The target is 2-oxoglutarate ferredoxin oxidoreductase subunit delta.

Target sequence: MAVKKYNEGSITIEIDEDKCNADGECVNVCPTNVFEIVDGKSKAIRIADCIECCACVDACPTKAIKHHSC

Starting minibinder: SMRRKMAKLKGNSPKAREALAVLVEKILGLPDEDAESEESRRLIRKLGIVAKNLSKEQIRDAIDFLEDVFREAGAERMLARIRANLEAVLNN

Computed backbone of the complex, before any changes:
């Protein structure tokens, strides 16, 4: 299954690892550093720090990220 | 918009200004009487996370600016909570 789901409180982020590349756009744009590149894929390892700004969704060139607050 | 207002914090990075703008807008979307709610505490804690990556001068500039913003909105209870939180970061 290529879609990885991350939950913290009311925040849910889904990352489609089949669409994901290691371009780093979601890592670079996140103001609180929620994402990290692990094994060439974006992981929402610090989802507790998410401020729900939707920058990661907007910046992702492959639309690999679904943020349920966005 | 809040992003336009935050552009006046030129001593802060663009990324920091964006984070502050988003958080402040979310906080101002809550009733001031809810300043001690769990949602308000969560948002104010996240302001503290952003502030920990700032210099002391950047934090002072942000406090002064946010005083103006929150007073204009009539959100004195939120301002008191935010100020206490950011001053705690400043003094660490």
């Amino acid at each position: 299954m290529a879609v990885k789901k991350y939950n913290e409180g009311s925040i849910t982020i889904e990352i489609d690892e089949d669409k994901c590349n290691a371009d780093g756009e979601c890592v670079n744009v996140c103001p609180t550093n929620v994402f990290e590149i692990v094994d060439g894929k974006s992981k929402a390892i610090r989802i507790a720090d998410c401020i729900e700004c939707c920058a990661c969704v907007d910046a992702c060139p492959t639309k690999a990220i679904k943020h349920h607050s966005c | 918009s809040m992003r336009r207002k935050m552009a006046k914090l030129k001593g802060n990075s663009p990324k920091a200004r964006e984070a502050l703008a988003v958080l402040v807008e979310k906080i101002l979307g809550l009733p001031d009487e809810d300043a001690e709610s769990e949602e308000s505490r969560r948002l104010i804690r996240k302001l503290g996370i952003v502030a920990k990556n700032l210099s002391k001068e950047q934090i002072r500039d942000a406090i002064d600016f946010l005083e103006d913003v929150f007073r204009e909105a009539g959100a004195e209870r939120m301002l008191a909570r935010i100020r206490a939180n950011l001053e705690a970061v400043l003094n660490n």

All structures and binding effects described here are model predictions, and experiments might show something different.

## Mutant 1: positions 22 and 46

The starting design is the first template, the sequence on which mutations are made. This mutant changes the binder's Val22 to Ala in helix 2 and Lys46 to Arg in helix 3. Neither original residue has a known partner, because the starting design cannot be placed reliably on the target.

The variant's predicted affinity decreases relative to the template. Its placement is also uncertain, so contacts cannot explain the result. Both mutations are dropped.

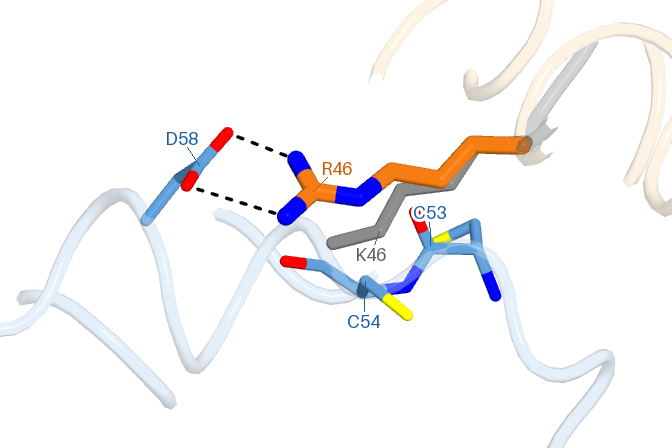
Lys46 to Arg near target Cys53, Cys54 and Asp58, with the old binder laid onto the new pose, the old side chain gray, the new one orange and target residues blue. Dashes in these pictures mark polar contacts in a single prediction; the discussion ignores those that don't recur across predictions.

## Mutant 2: positions 12 and 49

The binder's Asn12 goes to Leu in a loop, and Ile49 to Val in helix 3. Again, the template has no dependable contacts to consult.

Placed in the template, the pair shifts predicted binding favorably, and a well-defined complex emerges. Val49 rests against the target's Thr32 and Asp49, while Leu12 finds no lasting partner. Valine, one carbon smaller than isoleucine, may let helix 3 sit closer, although neither mutation is tested alone. This mutant becomes the template.

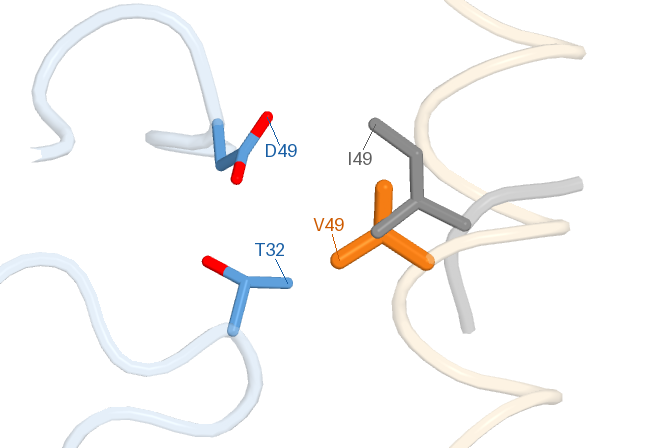
Ile49 to Val, with target Thr32 and Asp49.

## Mutant 3: positions 15, 49 and 65

The mutations are Lys15 to Arg, Val49 to Lys and Phe65 to Ile. In helix 2, Lys15 hydrogen-bonds to the target backbone at Asn28 and Cys30 and lies along Val29, Cys30 and Pro31. Val49 touches target Thr32 and Asp49, and Phe65, in helix 4, has no regular target contact.

For this combination, predicted binding is lower, and the docking becomes uncertain. A long, charged lysine may fit poorly in valine's place, but either of the other mutations could contribute. The template stays.

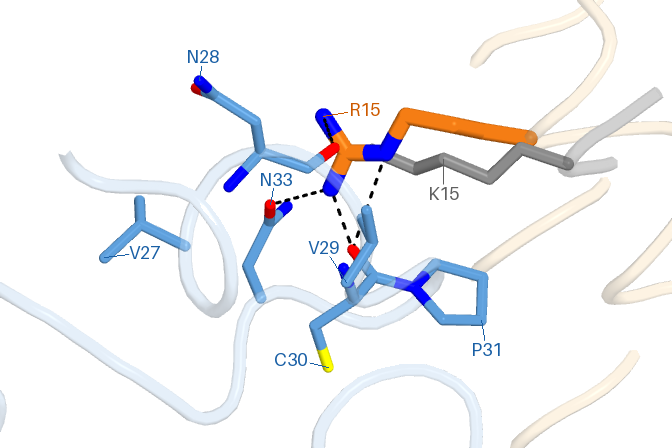
Lys15 to Arg, with the target stretch from Val27 to Pro31 and Asn33.

## Mutant 4: positions 19 and 50

Here the binder's Ala19 goes to Leu in helix 2, and Val50 to Leu in helix 3. Ala19 sits against the target's Pro31, and Val50 just grazes Thr32.

With both applied, binding is expected to be greatly reduced, and no reliable complex forms in the model. Each mutation adds bulk beside the same target loop, which may hold the helices away from it. Neither is kept.

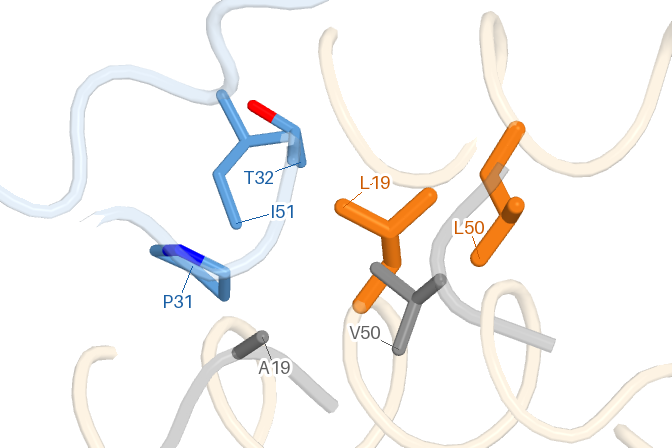
Ala19 to Leu and Val50 to Leu, with target Pro31, Thr32 and Ile51.

## Mutant 5: positions 26 and 46

Two binder lysines change, Lys26 to Ile in helix 2 and Lys46 to Ile in helix 3. Lys26 brushes the target's Ile51 and Glu52. Lys46 lies against Cys50 and Ile51 and hydrogen-bonds to the Cys50 backbone.

The variant's computed affinity falls far below the template's, and it has no settled placement. Isoleucine offers a hydrocarbon surface but lacks lysine's reach, charge and hydrogen-bonding tip, any of which could matter beside this acidic part of the target. Both lysines stay.

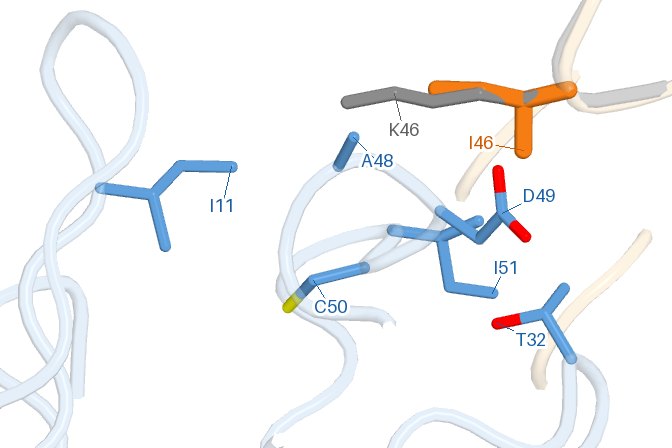
Lys46 to Ile, laid onto the template's pose, with target residues including Asp49, Cys50 and Ile51.

## Mutant 6: positions 46 and 53

Both mutations fall in the binder's helix 3, Lys46 to Asn and Asn53 to Gln. The original residues each hydrogen-bond to the target backbone, Lys46 at Cys50 and Asn53 at Pro31.

In the template, these mutations shift modelled binding sharply for the worse and leave the docking unresolved. Both new side chains can donate hydrogen bonds, but one is shorter and the other longer than before. Backbone partners have little freedom to move, so length may matter as much as polarity. The template is unchanged.

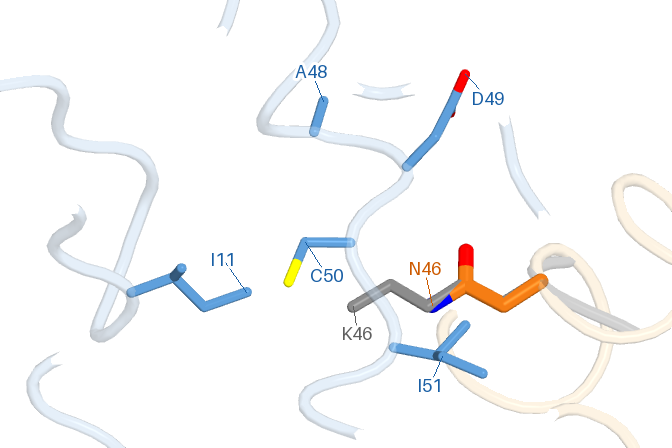
Lys46 to Asn, laid onto the template's pose, with target Ile11 and Ala48 through Ile51.

## Mutant 7: positions 15 and 19

This mutant combines Lys15 to Arg with Ala19 to Ile, one turn apart in helix 2. Both original residues touch the target's Pro31, and Lys15 also bonds to the backbone of Asn28 and Cys30.

Predicted binding is much lower for the pair, with no trustworthy placement. Arginine keeps the charge but has a broader tip, and isoleucine is much bulkier than alanine. Crowding at either site is plausible, and both mutations are discarded.

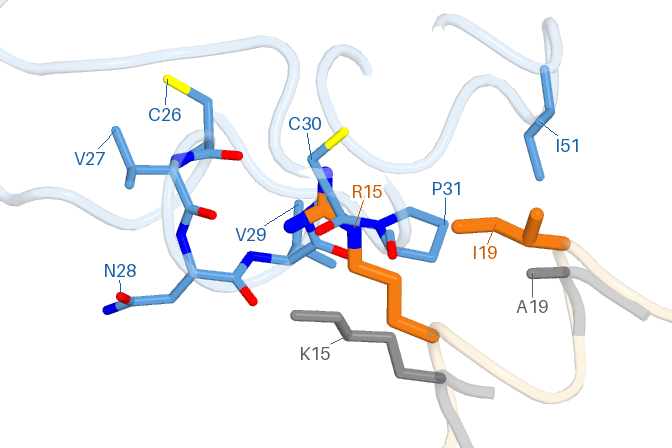
Lys15 to Arg and Ala19 to Ile, laid onto the template's pose, with target Cys26 through Pro31 and Ile51.

## Mutant 8: position 19

The only mutation is Ala19 to Glu, replacing the binder methyl group that meets the target's Pro31.

With it applied, modelled binding is strongly reduced, and the complex loses its definition. This time position 19 alone is responsible. Together with the leucine and isoleucine mutants, the result suggests a space too tight for larger side chains. Burying a negative charge near the target's Glu52 could add to the cost. Ala19 stays.

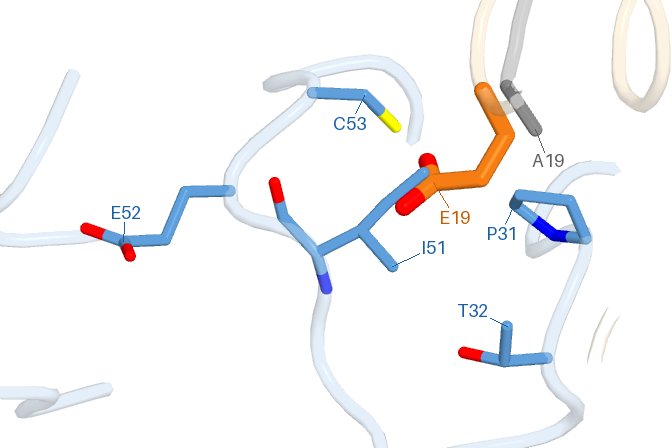
Ala19 to Glu, laid onto the template's pose, with target Pro31, Thr32 and Ile51 through Cys53.

## Mutant 9: position 18

Next the binder's Glu18 goes to Leu in helix 2. The glutamate has no consistent contact with the target.

The variant's predicted affinity rises far above the template's. Leu18 now presses against the target's Cys53, although the binder's Lys15 stops packing against Cys30. A nonpolar side chain probably suits the cysteine's surface better than a carboxylate, which prefers water, and removing a negative charge may also help against an acidic target. This mutant is the new template.

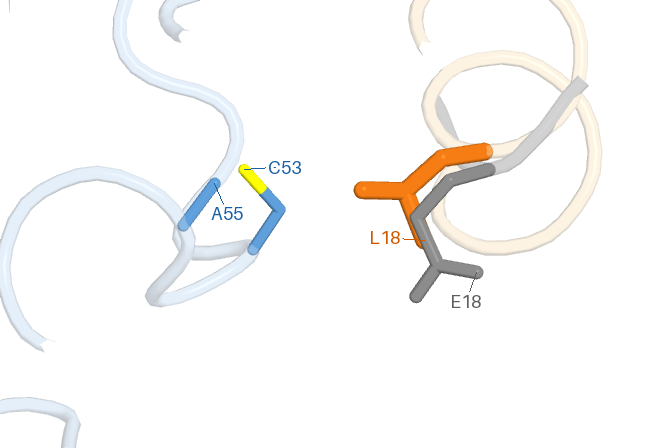
Glu18 to Leu, with target Cys53 and Ala55.

## Mutant 10: positions 3 and 58

The binder's Arg3 goes to Pro in helix 1, and Gln58 to Glu in helix 4. Neither original residue engages the target consistently.

Added to the template, the pair shifts computed binding favorably. The new residues also stay clear of the target, so contacts do not account for the gain. Proline and glutamate can both suit the first turn of a helix, making an effect on the binder's own fold possible. Both are carried forward.

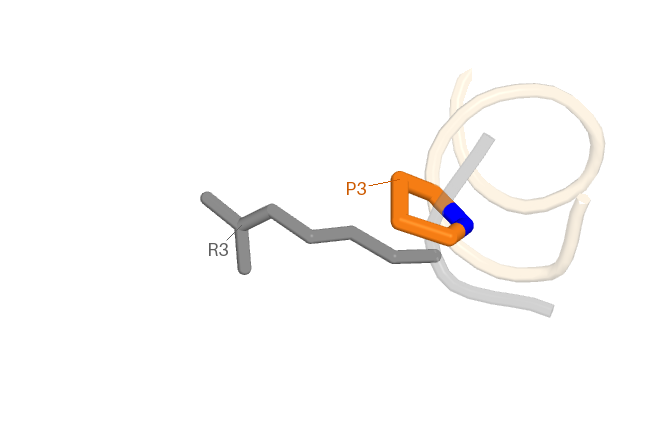
Arg3 to Pro, with no target residue close enough to be drawn.

## Mutant 11: position 84

In the binder's helix 5, Ala84 goes to Arg. The alanine has no persistent target partner.

For this mutation, predicted binding holds about steady. Arg84 finds no partner either, and a positive charge this far from the interface seems to offer little. The template keeps its alanine.

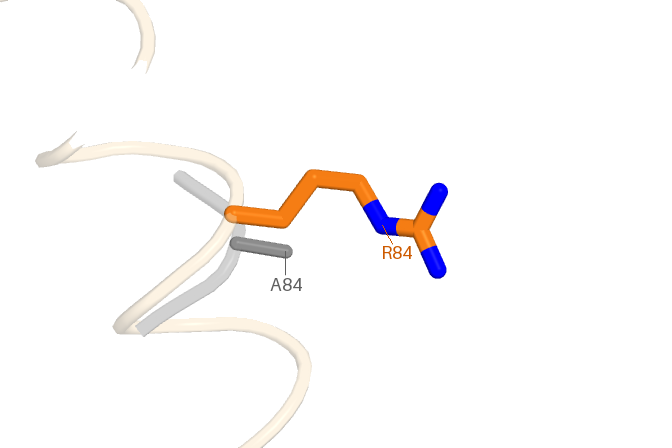
Ala84 to Arg, with no target residue near enough to appear.

## Mutant 12: positions 18, 43 and 85

The mutations are Leu18 to Met in helix 2, Leu43 to His in helix 3 and Asn85 to Gln in helix 5. Of the original residues, only Leu18 regularly touches the target, at Cys53.

With all three applied, binding is predicted to be enhanced. Met18 reaches both Pro31 and Cys53 of the target, and the binder's Lys15 picks up packing against Val29. His43 and Gln85 make no lasting target contacts. Methionine's flexible, unbranched chain may cover this patch better, though its share of the gain is not isolated. All three enter the template.

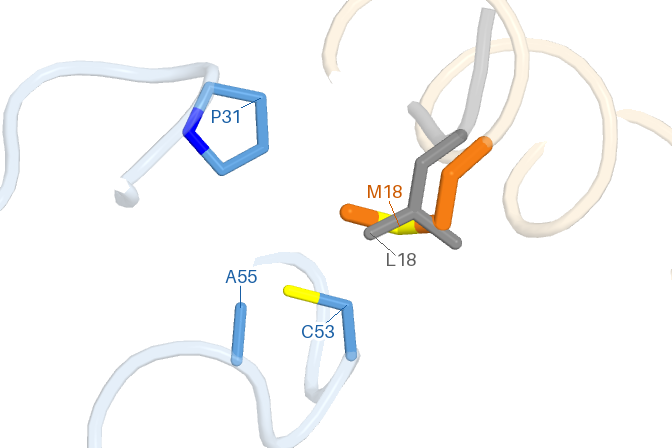
Leu18 to Met, with target Pro31, Cys53 and Ala55.

## Mutant 13: position 45

In helix 3, the binder's Arg45 goes to Phe. The arginine forms a salt bridge with the target's Asp49 and a hydrogen bond to the Ala48 backbone.

The variant's modelled affinity drops steeply relative to the template. Phe45 has no stable hold on the target, and the effects spread. The binder's Lys26 loses a salt bridge with Glu52, Asn53 its bond to Pro31, and Lys15 its packing on Val29, while Val22 gains contact with Cys53. Arg45 probably helps set the binder's orientation through polar interactions that a phenyl ring cannot supply. It is retained.

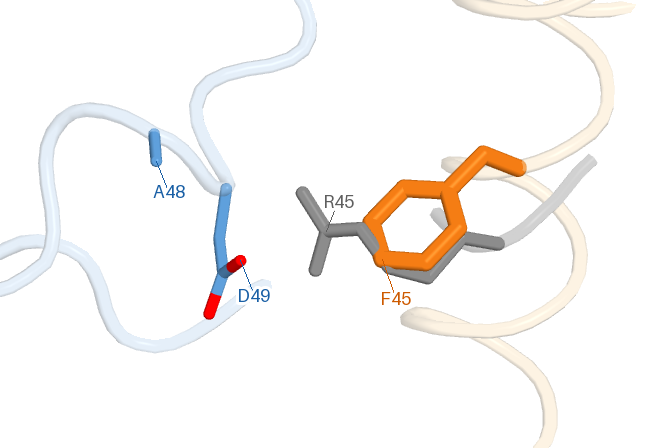
Arg45 to Phe, with target Ala48 and Asp49.

## Mutant 14: positions 15, 18 and 50

This mutant changes Lys15 to Pro, Met18 to Arg and Val50 to Ile. In the template, Lys15 bonds to the target's Asn28 backbone and touches Val29 and Pro31. Met18 covers Pro31 and Cys53, and Val50 skims Pro31 and Thr32.

Together, the mutations shift predicted binding very unfavorably, and no convincing complex remains. Proline cannot replace lysine's hydrogen bond, arginine brings charge to a nonpolar patch, and isoleucine adds bulk beside the target loop. Any of these could be the cause, and none is kept.

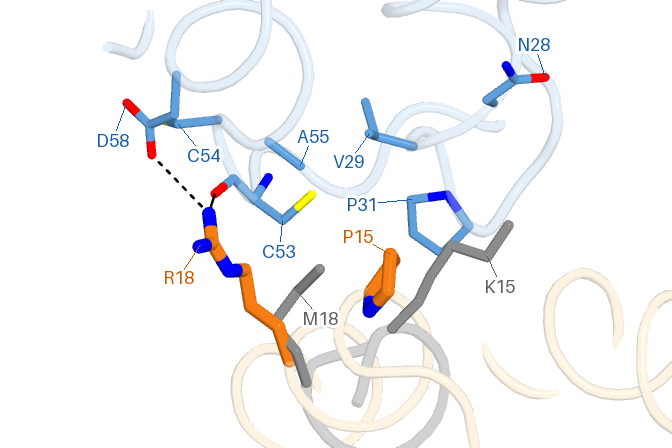
Lys15 to Pro and Met18 to Arg, with target residues including Asn28, Val29, Pro31 and Cys53.

## Mutant 15: position 18

The binder's Met18 goes to Ala, trimming the side chain that spans the target's Pro31 and Cys53.

For this mutation, computed binding is lower. Ala18 maintains neither contact, which suggests that the position needs nonpolar reach as well as freedom from charge. Met18 stays.

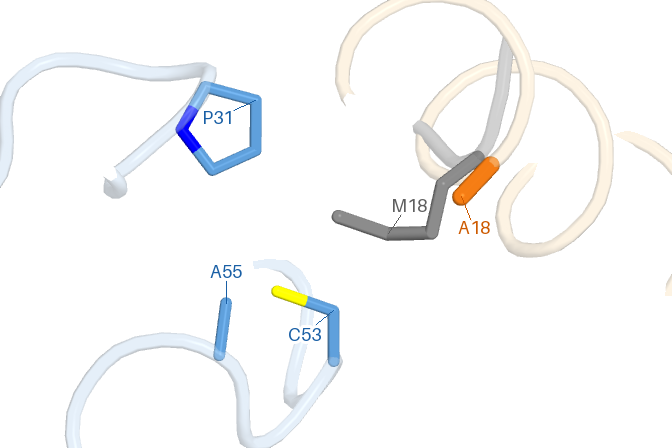
Met18 to Ala, with target Pro31, Cys53 and Ala55.

## Mutant 16: positions 23, 26 and 46

The mutations are Leu23 to Phe, Lys26 to Arg and Lys46 to Tyr. In helix 2, Leu23 leans on the target's Ile51 and Lys26 pairs with Glu52. From helix 3, Lys46 runs along Asp49, Cys50 and Ile51 and bonds to the Cys50 backbone.

With these applied, binding is expected to be heavily reduced, and the binder's placement becomes unreliable. Arginine could in principle keep the salt bridge, so suspicion falls more on the two rigid rings crowding Ile51, though the effects cannot be separated. The template stands.

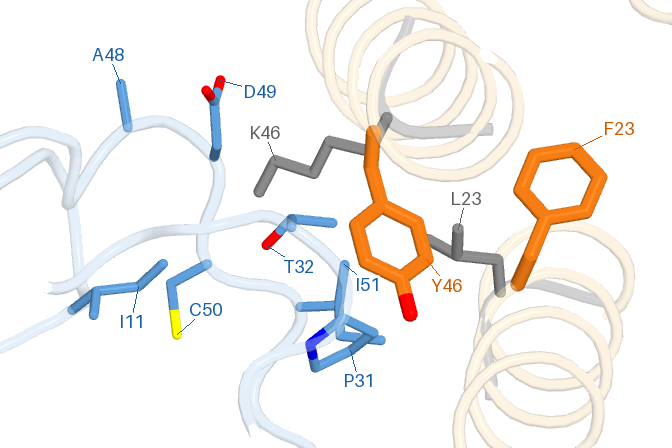
Lys46 to Tyr and Leu23 to Phe, laid onto the template's pose, with target residues including Pro31, Asp49, Cys50 and Ile51.

## Mutant 17: position 45

The binder's Arg45 goes to Gln, exchanging the charged partner of target Asp49 and the Ala48 backbone for a shorter, neutral amide.

The variant's predicted affinity is much decreased relative to the template. Gln45 makes no sustained target contact. The binder's Lys26 again loses Glu52 and Val22 again meets Cys53, while Lys46 stops touching Asp49. Since glutamine and phenylalanine both disturb the interface, the position appears to need arginine's charge, its reach or both. The template keeps Arg45.

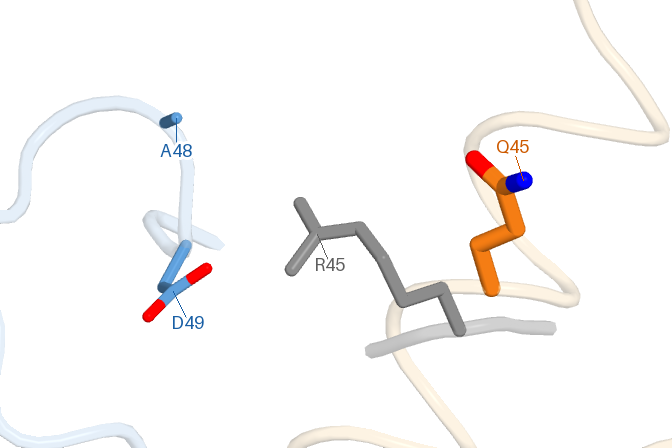
Arg45 to Gln, with target Ala48 and Asp49.

## What the target favors

The best design is mutant 12, which has a well-defined modelled interface and is predicted to bind far better than the start. Its net mutations are Arg3 to Pro, Asn12 to Leu, Glu18 to Met, Leu43 to His, Ile49 to Val, Gln58 to Glu and Asn85 to Gln.

Final sequence: SMPRKMAKLKGLSPKARMALAVLVEKILGLPDEDAESEESRRHIRKLGVVAKNLSKEEIRDAIDFLEDVFREAGAERMLARIRAQLEAVLNN

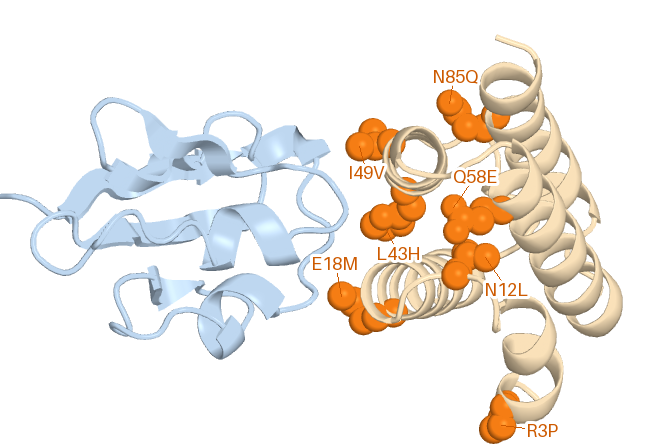
The whole final complex, with the target pale blue, the binder pale orange and side chains that differ from the start as orange spheres.

The predictions favor a closely fitted nonpolar center on binder helices 2 and 3. Position 18 does best with a sizeable hydrophobic side chain, leucine against target Cys53 or methionine against both Cys53 and Pro31. Beside it, position 19 suits a small alanine against Pro31. The binder's Val22 and Leu23 cover target Ile51, and its compact Val49 fits against target Thr32 and Asp49.

Around this center, the predictions favor positive charges and hydrogen-bond donors of the right length. The clearest case is the binder's Arg45, which holds target Asp49 and the Ala48 backbone. Binder Lys26 pairs with Glu52, Lys15 and Lys46 bond to the backbone at Asn28 and Cys50, and Asn53 bonds to Asn33 and the Pro31 backbone. The case for these four is less direct, since they are only mutated alongside other residues.

The predictions argue against a neutral residue at binder position 45, a negative or very short side chain at 18, and charge or bulk at 19. More tentatively, they also disfavor added bulk at 23, 49 and 50, and replacing the lysines at 15 and 46.